Designing a minibinder against a putative zinc ribbon protein

The target is a putative zinc ribbon domain-containing protein from Bacillota, and the sequence used here may represent just one domain.

Target sequence: MKKYKNCQSCGMPFSKDAKDGGTEKNGEKSTRYCSHCYENGAFTLPHITVDGMKQIVENKIVSFGFPRFLSKFFTRSIHKLERWSGTPNKTKRL

Starting binder, 84 residues: NNQEYIIQEAQELIEIMVKRGYSPKKVAKLIIKYLAFYQDQVDMDEAEKELMKFAKRAGGKKYSETAKHLKKLLKILKKAIAAQ

In silico complex, binder last:
């Protein structure tokens, strides 16, 4: 069961993740992180900075057909997500 | 809450795109794409209500035309969501 509606690493809605979450070491679905960010109990890009993650997400949003400047609205709150803040995310963006 | 924030972001995006000279039709299409992206987190009747109020308060031809296109596209989006 998901604790958030959006991945706490990249901010993408879980509804856009065909695998419905990443995996823990025991194979169970993550309650917090999407399949692109999290696998076998670990982040797929464990050393990426929050700015690096913003770039990846912005490129993905542009690939969905949004103009580049609009992609920044999808990423401006990534730093508040649980992975980057170090605390449970209680913001309205999940 | 997520819904309130997403709707507020949509209002901000409308203003930015209108000021950048995007046509009302293109603004409405991009806003629908934005709302559909978060469709599991937003009640489209509430979004319509708030966006129509926003466009009316903003005033002027560009916002009224954008609102017209948004209303049409929201009707289509609501039907698509209901069919899921």
């Amino acid at each position: 069961m998901k604790k958030y509606k959006n991945c706490q690493s990249c901010g993408m809605p879980f509804s856009k993740d065909a695998k419905d979450g990443g995996t823990e070491k025991n194979g169970e679905k993550s309650t917090r992180y999407c399949s692109h960010c999290y696998e076998n109990g670990a982040f797929t890009l464990p050393h990426i900075t929050v700015d690096g993650m913003k770039q990846i997400v912005e490129n993905k949003i542009v690939s969905f057909g949004f103009p580049r400047f609009l992609s920044k609205f999808f990423t401006r709150s990534i730093h508040k997500l649980e992975r980057w803040s170090g605390t449970p995310n209680k913001t309205k963006r999940l | 809450n997520n819904q309130e924030y997403i709707i507020q972001e949509a209002q901000e995006l409308i203003e930015i795109m209108v000021k950048r000279g995007y046509s009302p039709k293109k603004v409405a299409k991009l806003i629908i794409k934005y709302l559909a992206f978060y469709q599991d987190q937003v009640d489209m009747d509430e979004a319509e209500k708030e966006l129509m109020k926003f466009a009316k308060r903003a005033g002027g031809k560009k916002y009224s035309e954008t609102a017209k296109h948004l209303k049409k596209l929201l009707k289509i989006l609501k039907k698509a969501i209901a069919a899921q």

The target's site centers on a hydrophobic patch made of M12, P13, F64, F66, P67, F69, L70, F73 and F74. It also includes polar and positively charged residues, among them S15, K16, R76 and R93. All structures and outcomes here are computed, and none has been checked by experiment.

Each trial makes one mutation in the working design, which is the best binder so far and at first is the starting sequence.

Trial 1. Q: What happens with E to I at position 12, in the binder's first helix? A: The mutation is disfavored by the calculation. Isoleucine still rests against target F73 but cannot keep glutamate's salt bridge to target R76, and binder F37 loses target F74. A purely nonpolar side chain may be a poor neighbor for the arginine. E12 stays.

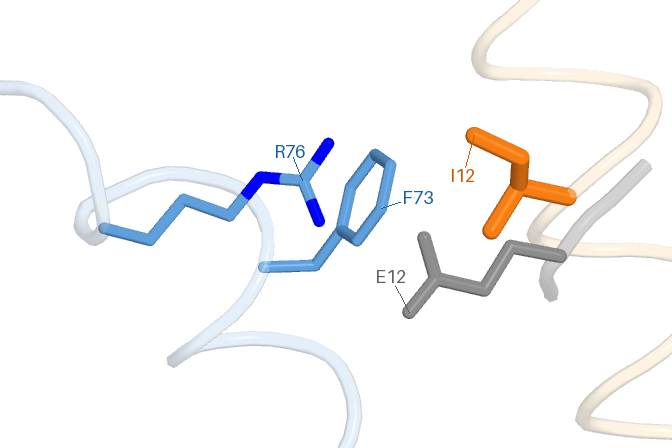
E to I at position 12, with the old side chain in gray, the new one in orange, and target F73 and R76 in blue. Only one of the repeated predictions is pictured each time, with dashes for its possible hydrogen bonds; the discussion ignores those that don't recur across predictions.

Trial 2. Q: How does F to I at position 37, in the second helix, fare? A: It outperforms in silico and enters the working design. Phenylalanine touches target M12, P13, K16, I61, F64 and F74, whereas isoleucine keeps only P13 and F64. However, binder L30 now reaches target F66, and the backbone of binder A36 hydrogen-bonds to target K16. The smaller hydrophobic residue probably lets the surrounding helix settle against the target.

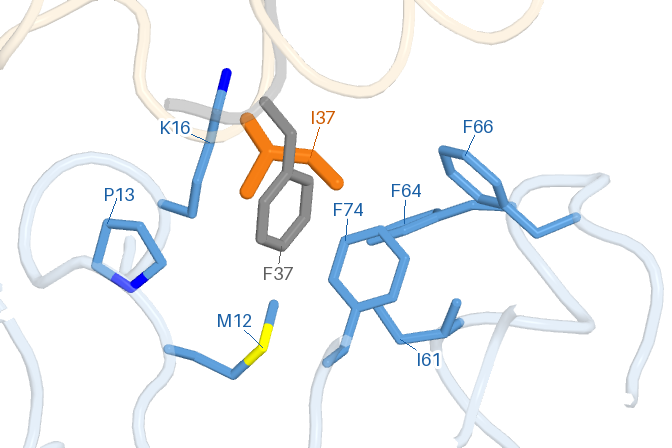
F to I at position 37, with target M12, P13, K16, I61, F64, F66 and F74.

Trial 3. Q: What follows from I to W at position 37? A: The variant is inferior by the score, so I37 remains. Tryptophan adds target M12 and K16 to isoleucine's partners, and the first helix gains some packing. Along the second helix, though, binder L30 loses target P67, while binder K33 and Y34 lose their packing against target F66. The bulky ring seems to make its contacts at its neighbors' expense.

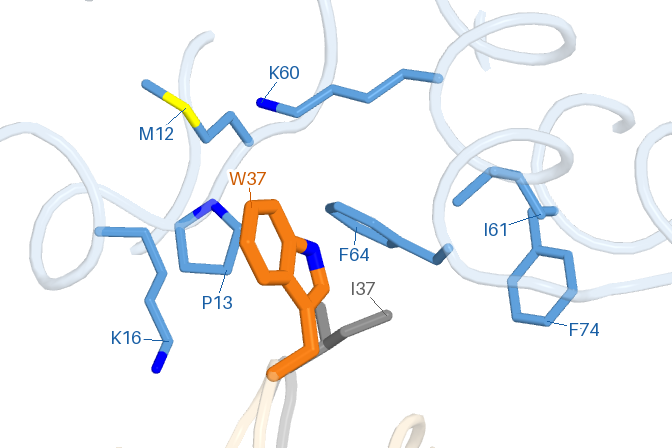
I to W at position 37, among target residues including M12, P13, K16 and F64.

Trial 4. Q: What does E to H at position 12 do? A: Predicted binding is essentially unchanged, and E12 is kept. Histidine lies against target F73 without the salt bridge to R76, and binder E9 loses its bridge to target R93. The salt bridge at position 12 therefore looks dispensable. Histidine's polarity may be why it is tolerated where isoleucine is not.

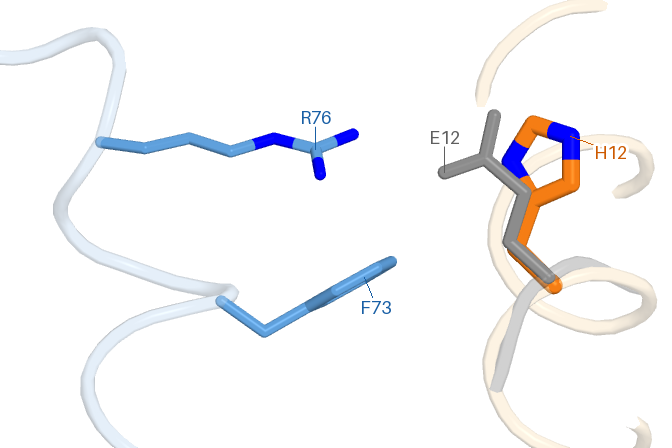
E to H at position 12, beside target F73 and R76.

Trial 5. Q: How does the calculation treat R to M at position 20, in the first helix? A: It strongly disfavors the mutation, and R20 stays. Either side chain lies against target F69, so the visible differences are elsewhere. Binder E9 and Y38 lose their polar links to target R93, and binder Y34 loses target F66. This suggests a shift in how the binder sits, though its cause is unclear.

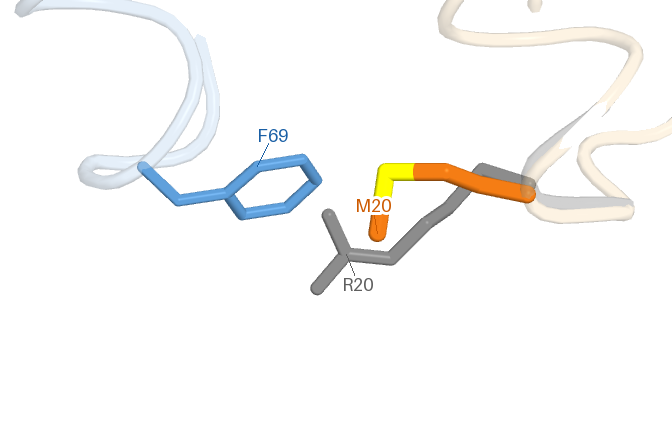
R to M at position 20, beside target F69.

Trial 6. Q: What is the effect of L to Y at position 13, in the first helix? A: It is predicted to diminish binding sharply and is dropped. Leucine touches target F73, and tyrosine adds L70, with further packing gained by binder I16, I37 and Y38. Yet binder E9 and E12 come away from target F73, and binder Y38 loses its hydrogen bond to target R93. Tyrosine may be too large or too polar for this hydrophobic spot.

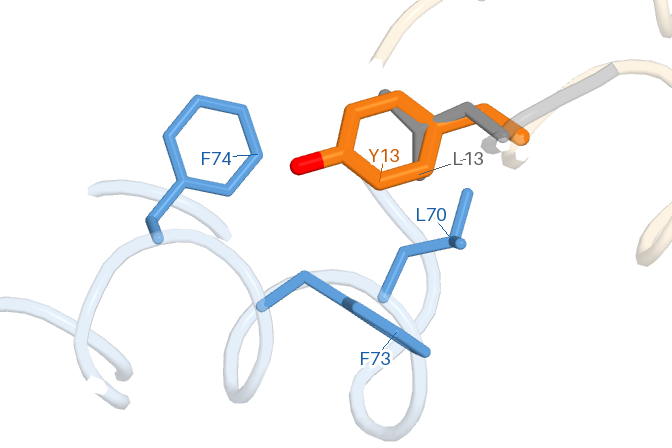
L to Y at position 13, with target L70, F73 and F74.

Trial 7. Q: What comes of L to Y at position 30, in the second helix? A: The variant performs about equally in silico, so L30 stays. Tyrosine keeps leucine's contacts with target F66 and P67 and extends to L70. Binder I37 gains target F66 and F74, while binder Y34 loses F66. There appears to be room for a ring here, but no net benefit.

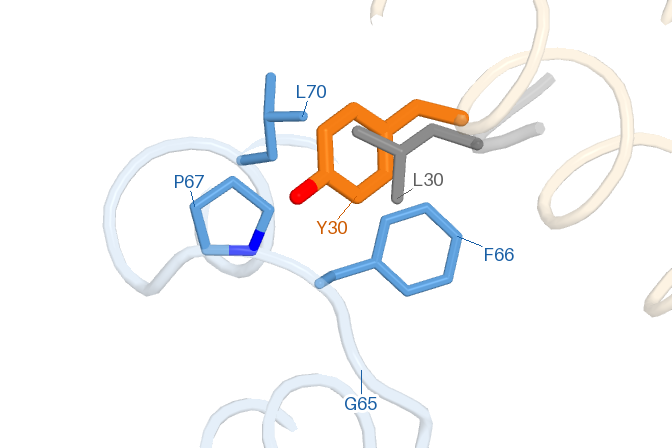
L to Y at position 30, with target G65, F66, P67 and L70.

Trial 8. Q: How does E to T at position 9, in the first helix, compare? A: It is superior by the score and joins I37 in the working design. Glutamate forms salt bridges with target R76 and R93. Threonine gives these up, hydrogen-bonds to R76 and preserves the packing against target F73. Binder Y5 gains hydrogen bonds to target R76 and S77 and contact with L94, although binder Y38 loses its bond to target R93. The shorter side chain plausibly lets Y5 engage, outweighing the lost charge pairs.

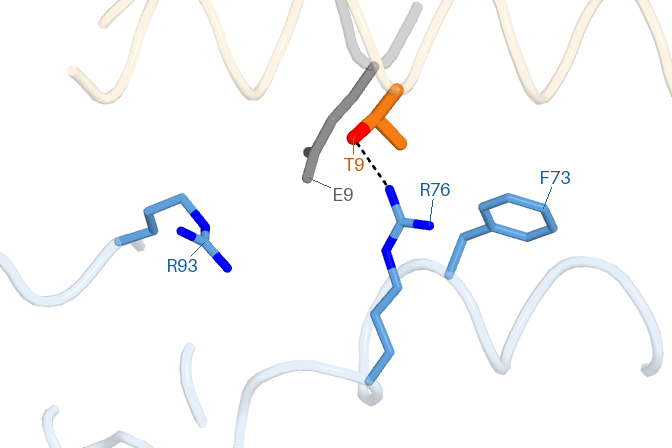
E to T at position 9, with target F73, R76 and R93.

Trial 9. Q: With binder T9 in place, what does L to Y at position 13 do? A: It underperforms in silico by a wide margin again, and L13 is retained. Leucine now touches target L70 and F73. Tyrosine adds F74, but binder I37 loses target F64. A similar result in both backgrounds points to a poor fit for tyrosine itself, despite its greater reach.

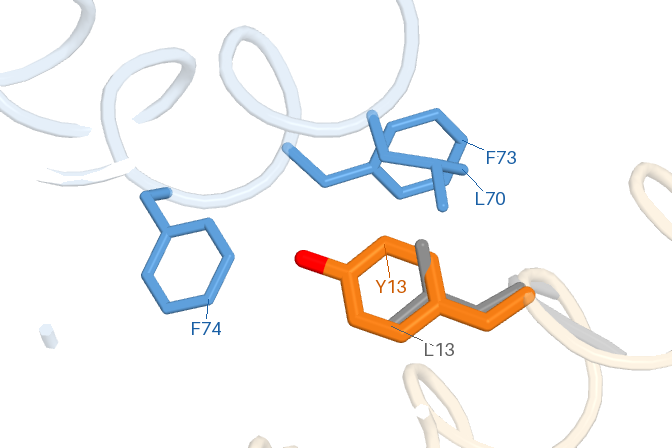
L to Y at position 13, alongside target L70, F73 and F74.

Trial 10. Q: What results from R to W at position 20? A: The calculation disfavors it, and the working design is unchanged. Tryptophan meets target F69 as arginine does, and no other contact changes. Pairing aromatic rings is often useful, but it brings no advantage here, and the contacts do not explain the decline.

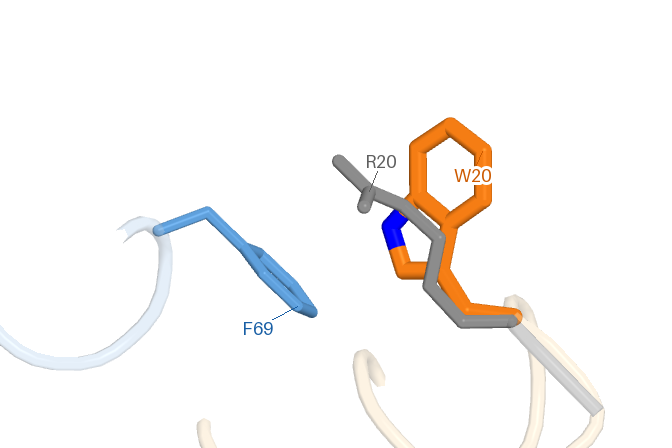
R to W at position 20, next to target F69.

Trial 11. Q: What happens with R to E at position 20? A: The result is about level by the score, and R20 stays. Glutamate also leans on target F69, while binder I37 loses target F66. Since reversing the charge is tolerated, a positive charge seems unnecessary here. Both residues offer a short run of carbons to the ring and a charged tip that can remain in water.

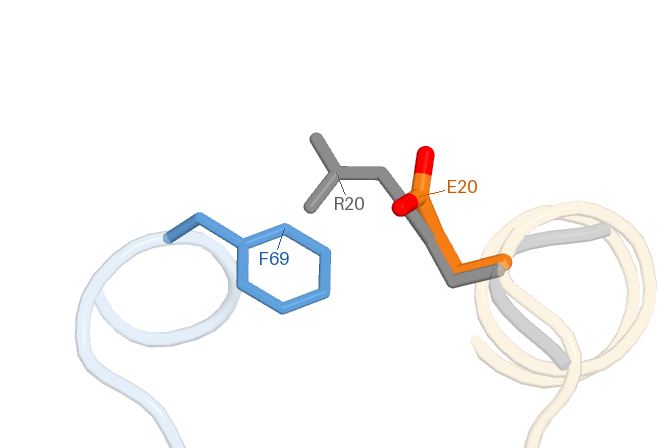
R to E at position 20, with target F69.

Trial 12. Q: How does L to I at position 30 fare? A: The calculation has no clear preference, so L30 is kept. In the current working design leucine touches target F66, and isoleucine reaches P67 as well. Moving the branch point of this hydrophobic side chain apparently matters little against the target's loop.

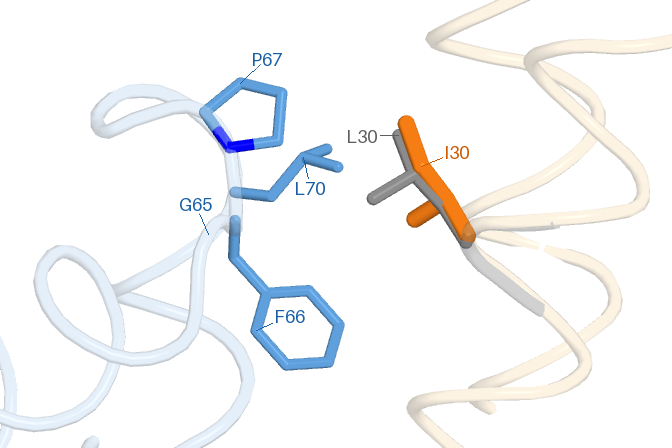
L to I at position 30, near target G65, F66, P67 and L70.

Trial 13. Q: What is the effect of I to A at position 37? A: The variant is far inferior by the score and is set aside. Isoleucine by now nestles among target P13, F64, F66 and F74, whereas alanine only grazes P13, S15 and K16. Binder Y34 also loses target F66, and binder Y38 loses target F74. A methyl group is probably too small to fill the space and support the neighboring packing.

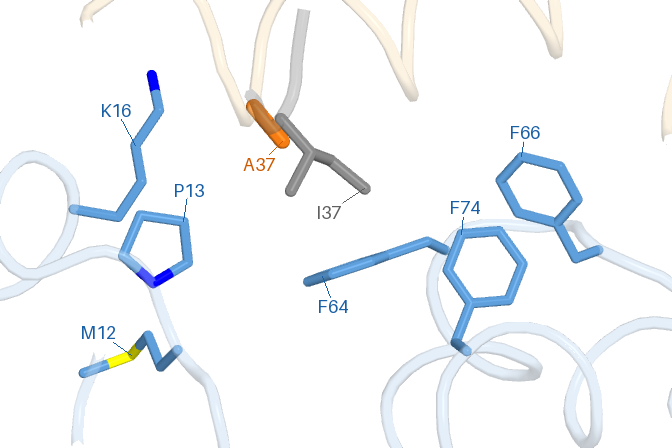
I to A at position 37, with target M12, P13, K16, F64, F66 and F74.

Trial 14. Q: What follows from L to M at position 30? A: Predicted binding holds roughly steady, and L30 remains. Methionine keeps target F66 and adds P67, while binder Y22, in the loop between the helices, loses its own contact with P67. The exchange may simply cancel out, as suits a position that accepts varied hydrophobic shapes.

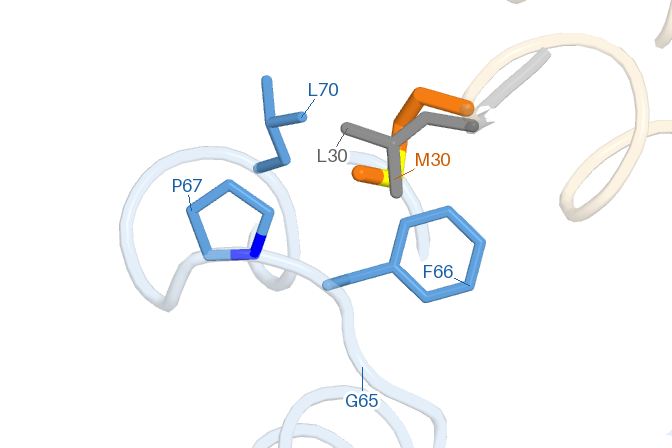
L to M at position 30, with target G65, F66, P67 and L70.

Trial 15. Q: How does R to L at position 20 compare? A: It is predicted to diminish binding greatly and is not carried forward. Leucine maintains the contact with target F69, but binder I16 loses that ring and binder I37 loses target F66. Glutamate costs the same F66 contact without a penalty, so disturbed packing around F69 is the likelier cause.

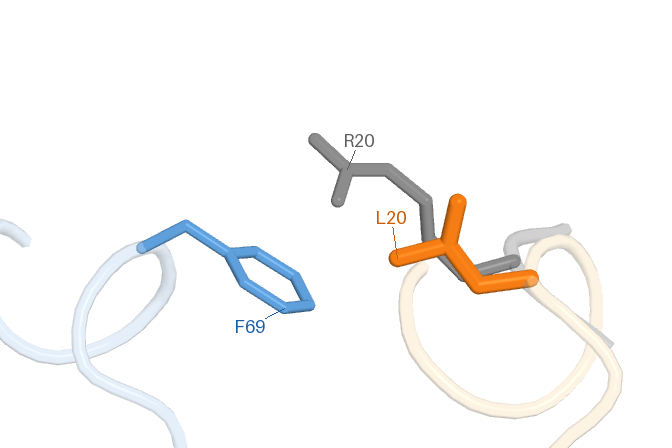
R to L at position 20, beside target F69.

Trial 16. Q: What does I to Q at position 37 do? A: It is heavily disfavored by the calculation, and I37 stays. Isoleucine's packing against target P13, F64, F66 and F74 gives way to glancing contact with M12, P13, K16 and F64. Binder K33 loses target F66 and binder Y38 loses target F74, although binder I16 gains target L70. Glutamine has ample length, so its polar amide is probably the mismatch with this oily surface.

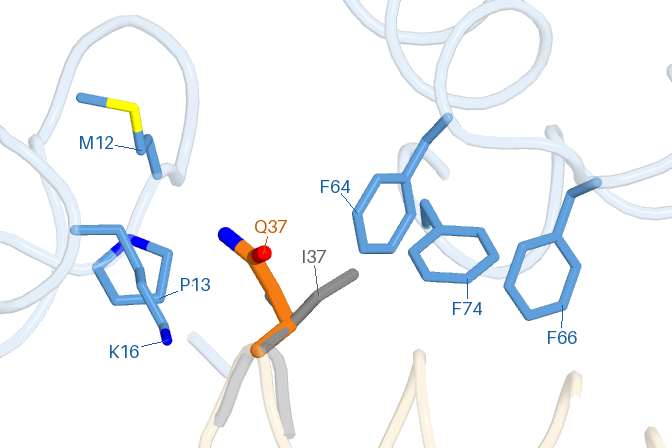
I to Q at position 37, among target M12, P13, K16, F64, F66 and F74.

Trial 17. Q: What comes of R to V at position 20? A: The variant roughly ties with the working design in silico, and R20 is kept. Valine only brushes target F69, where arginine lies against it, and nothing else changes. Close packing from this position thus seems optional. Valine may be too short to disturb the interface as the larger nonpolar residues appear to do.

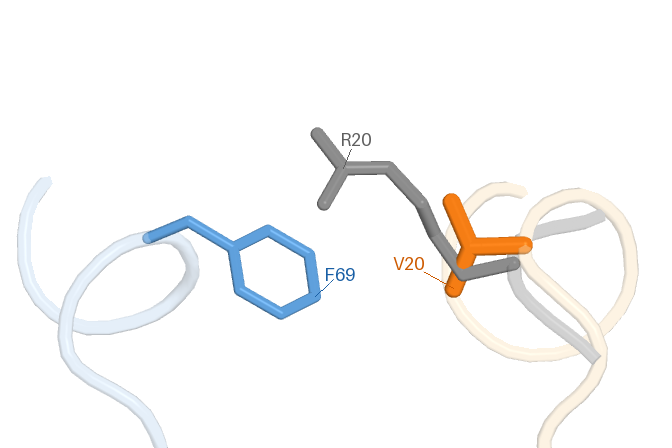
R to V at position 20, near target F69.

The best design overall carries F to I at position 37 and E to T at position 9. It is far superior to the start by the score, and its interface is predicted with confidence.

Final sequence: NNQEYIIQTAQELIEIMVKRGYSPKKVAKLIIKYLAIYQDQVDMDEAEKELMKFAKRAGGKKYSETAKHLKKLLKILKKAIAAQ

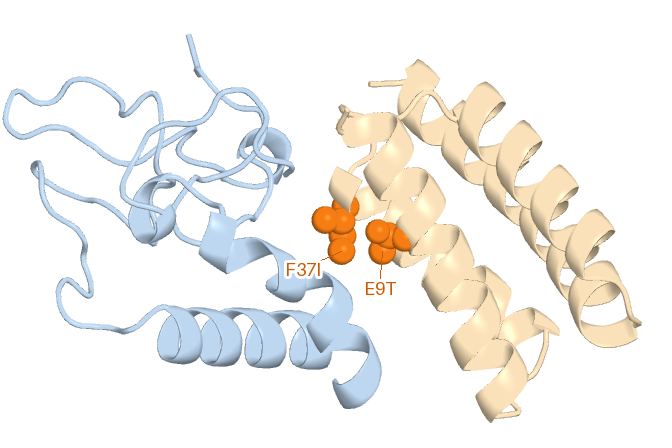
The final complex, with the target in pale blue, the binder in pale orange, and the side chains that differ from the start as orange spheres.

Against this target, the predictions favor a binder that covers the phenylalanine-rich patch with side chains of fitting size. Binder position 37 does best with a medium-sized hydrophobic residue, isoleucine, against target P13, F64, F66 and F74. Aromatic rings do less well there, and alanine and glutamine far less well. At position 13, facing target L70 and F73, leucine is strongly preferred to tyrosine. Binder I16, Y22, K33, Y34 and Y38 also cover the patch, though no trial tests them directly.

Near target R76, the predictions favor polar residues: threonine at binder position 9, accompanied by hydrogen bonds from binder Y5, and glutamate or histidine over isoleucine at position 12. Position 30 is permissive, accepting leucine, isoleucine, methionine or tyrosine. Position 20 accepts arginine, glutamate or the small valine, while methionine, leucine and tryptophan are best avoided. Throughout, extra contacts from a single side chain are a poor guide to predicted binding, and the fit of its neighbors deserves equal attention.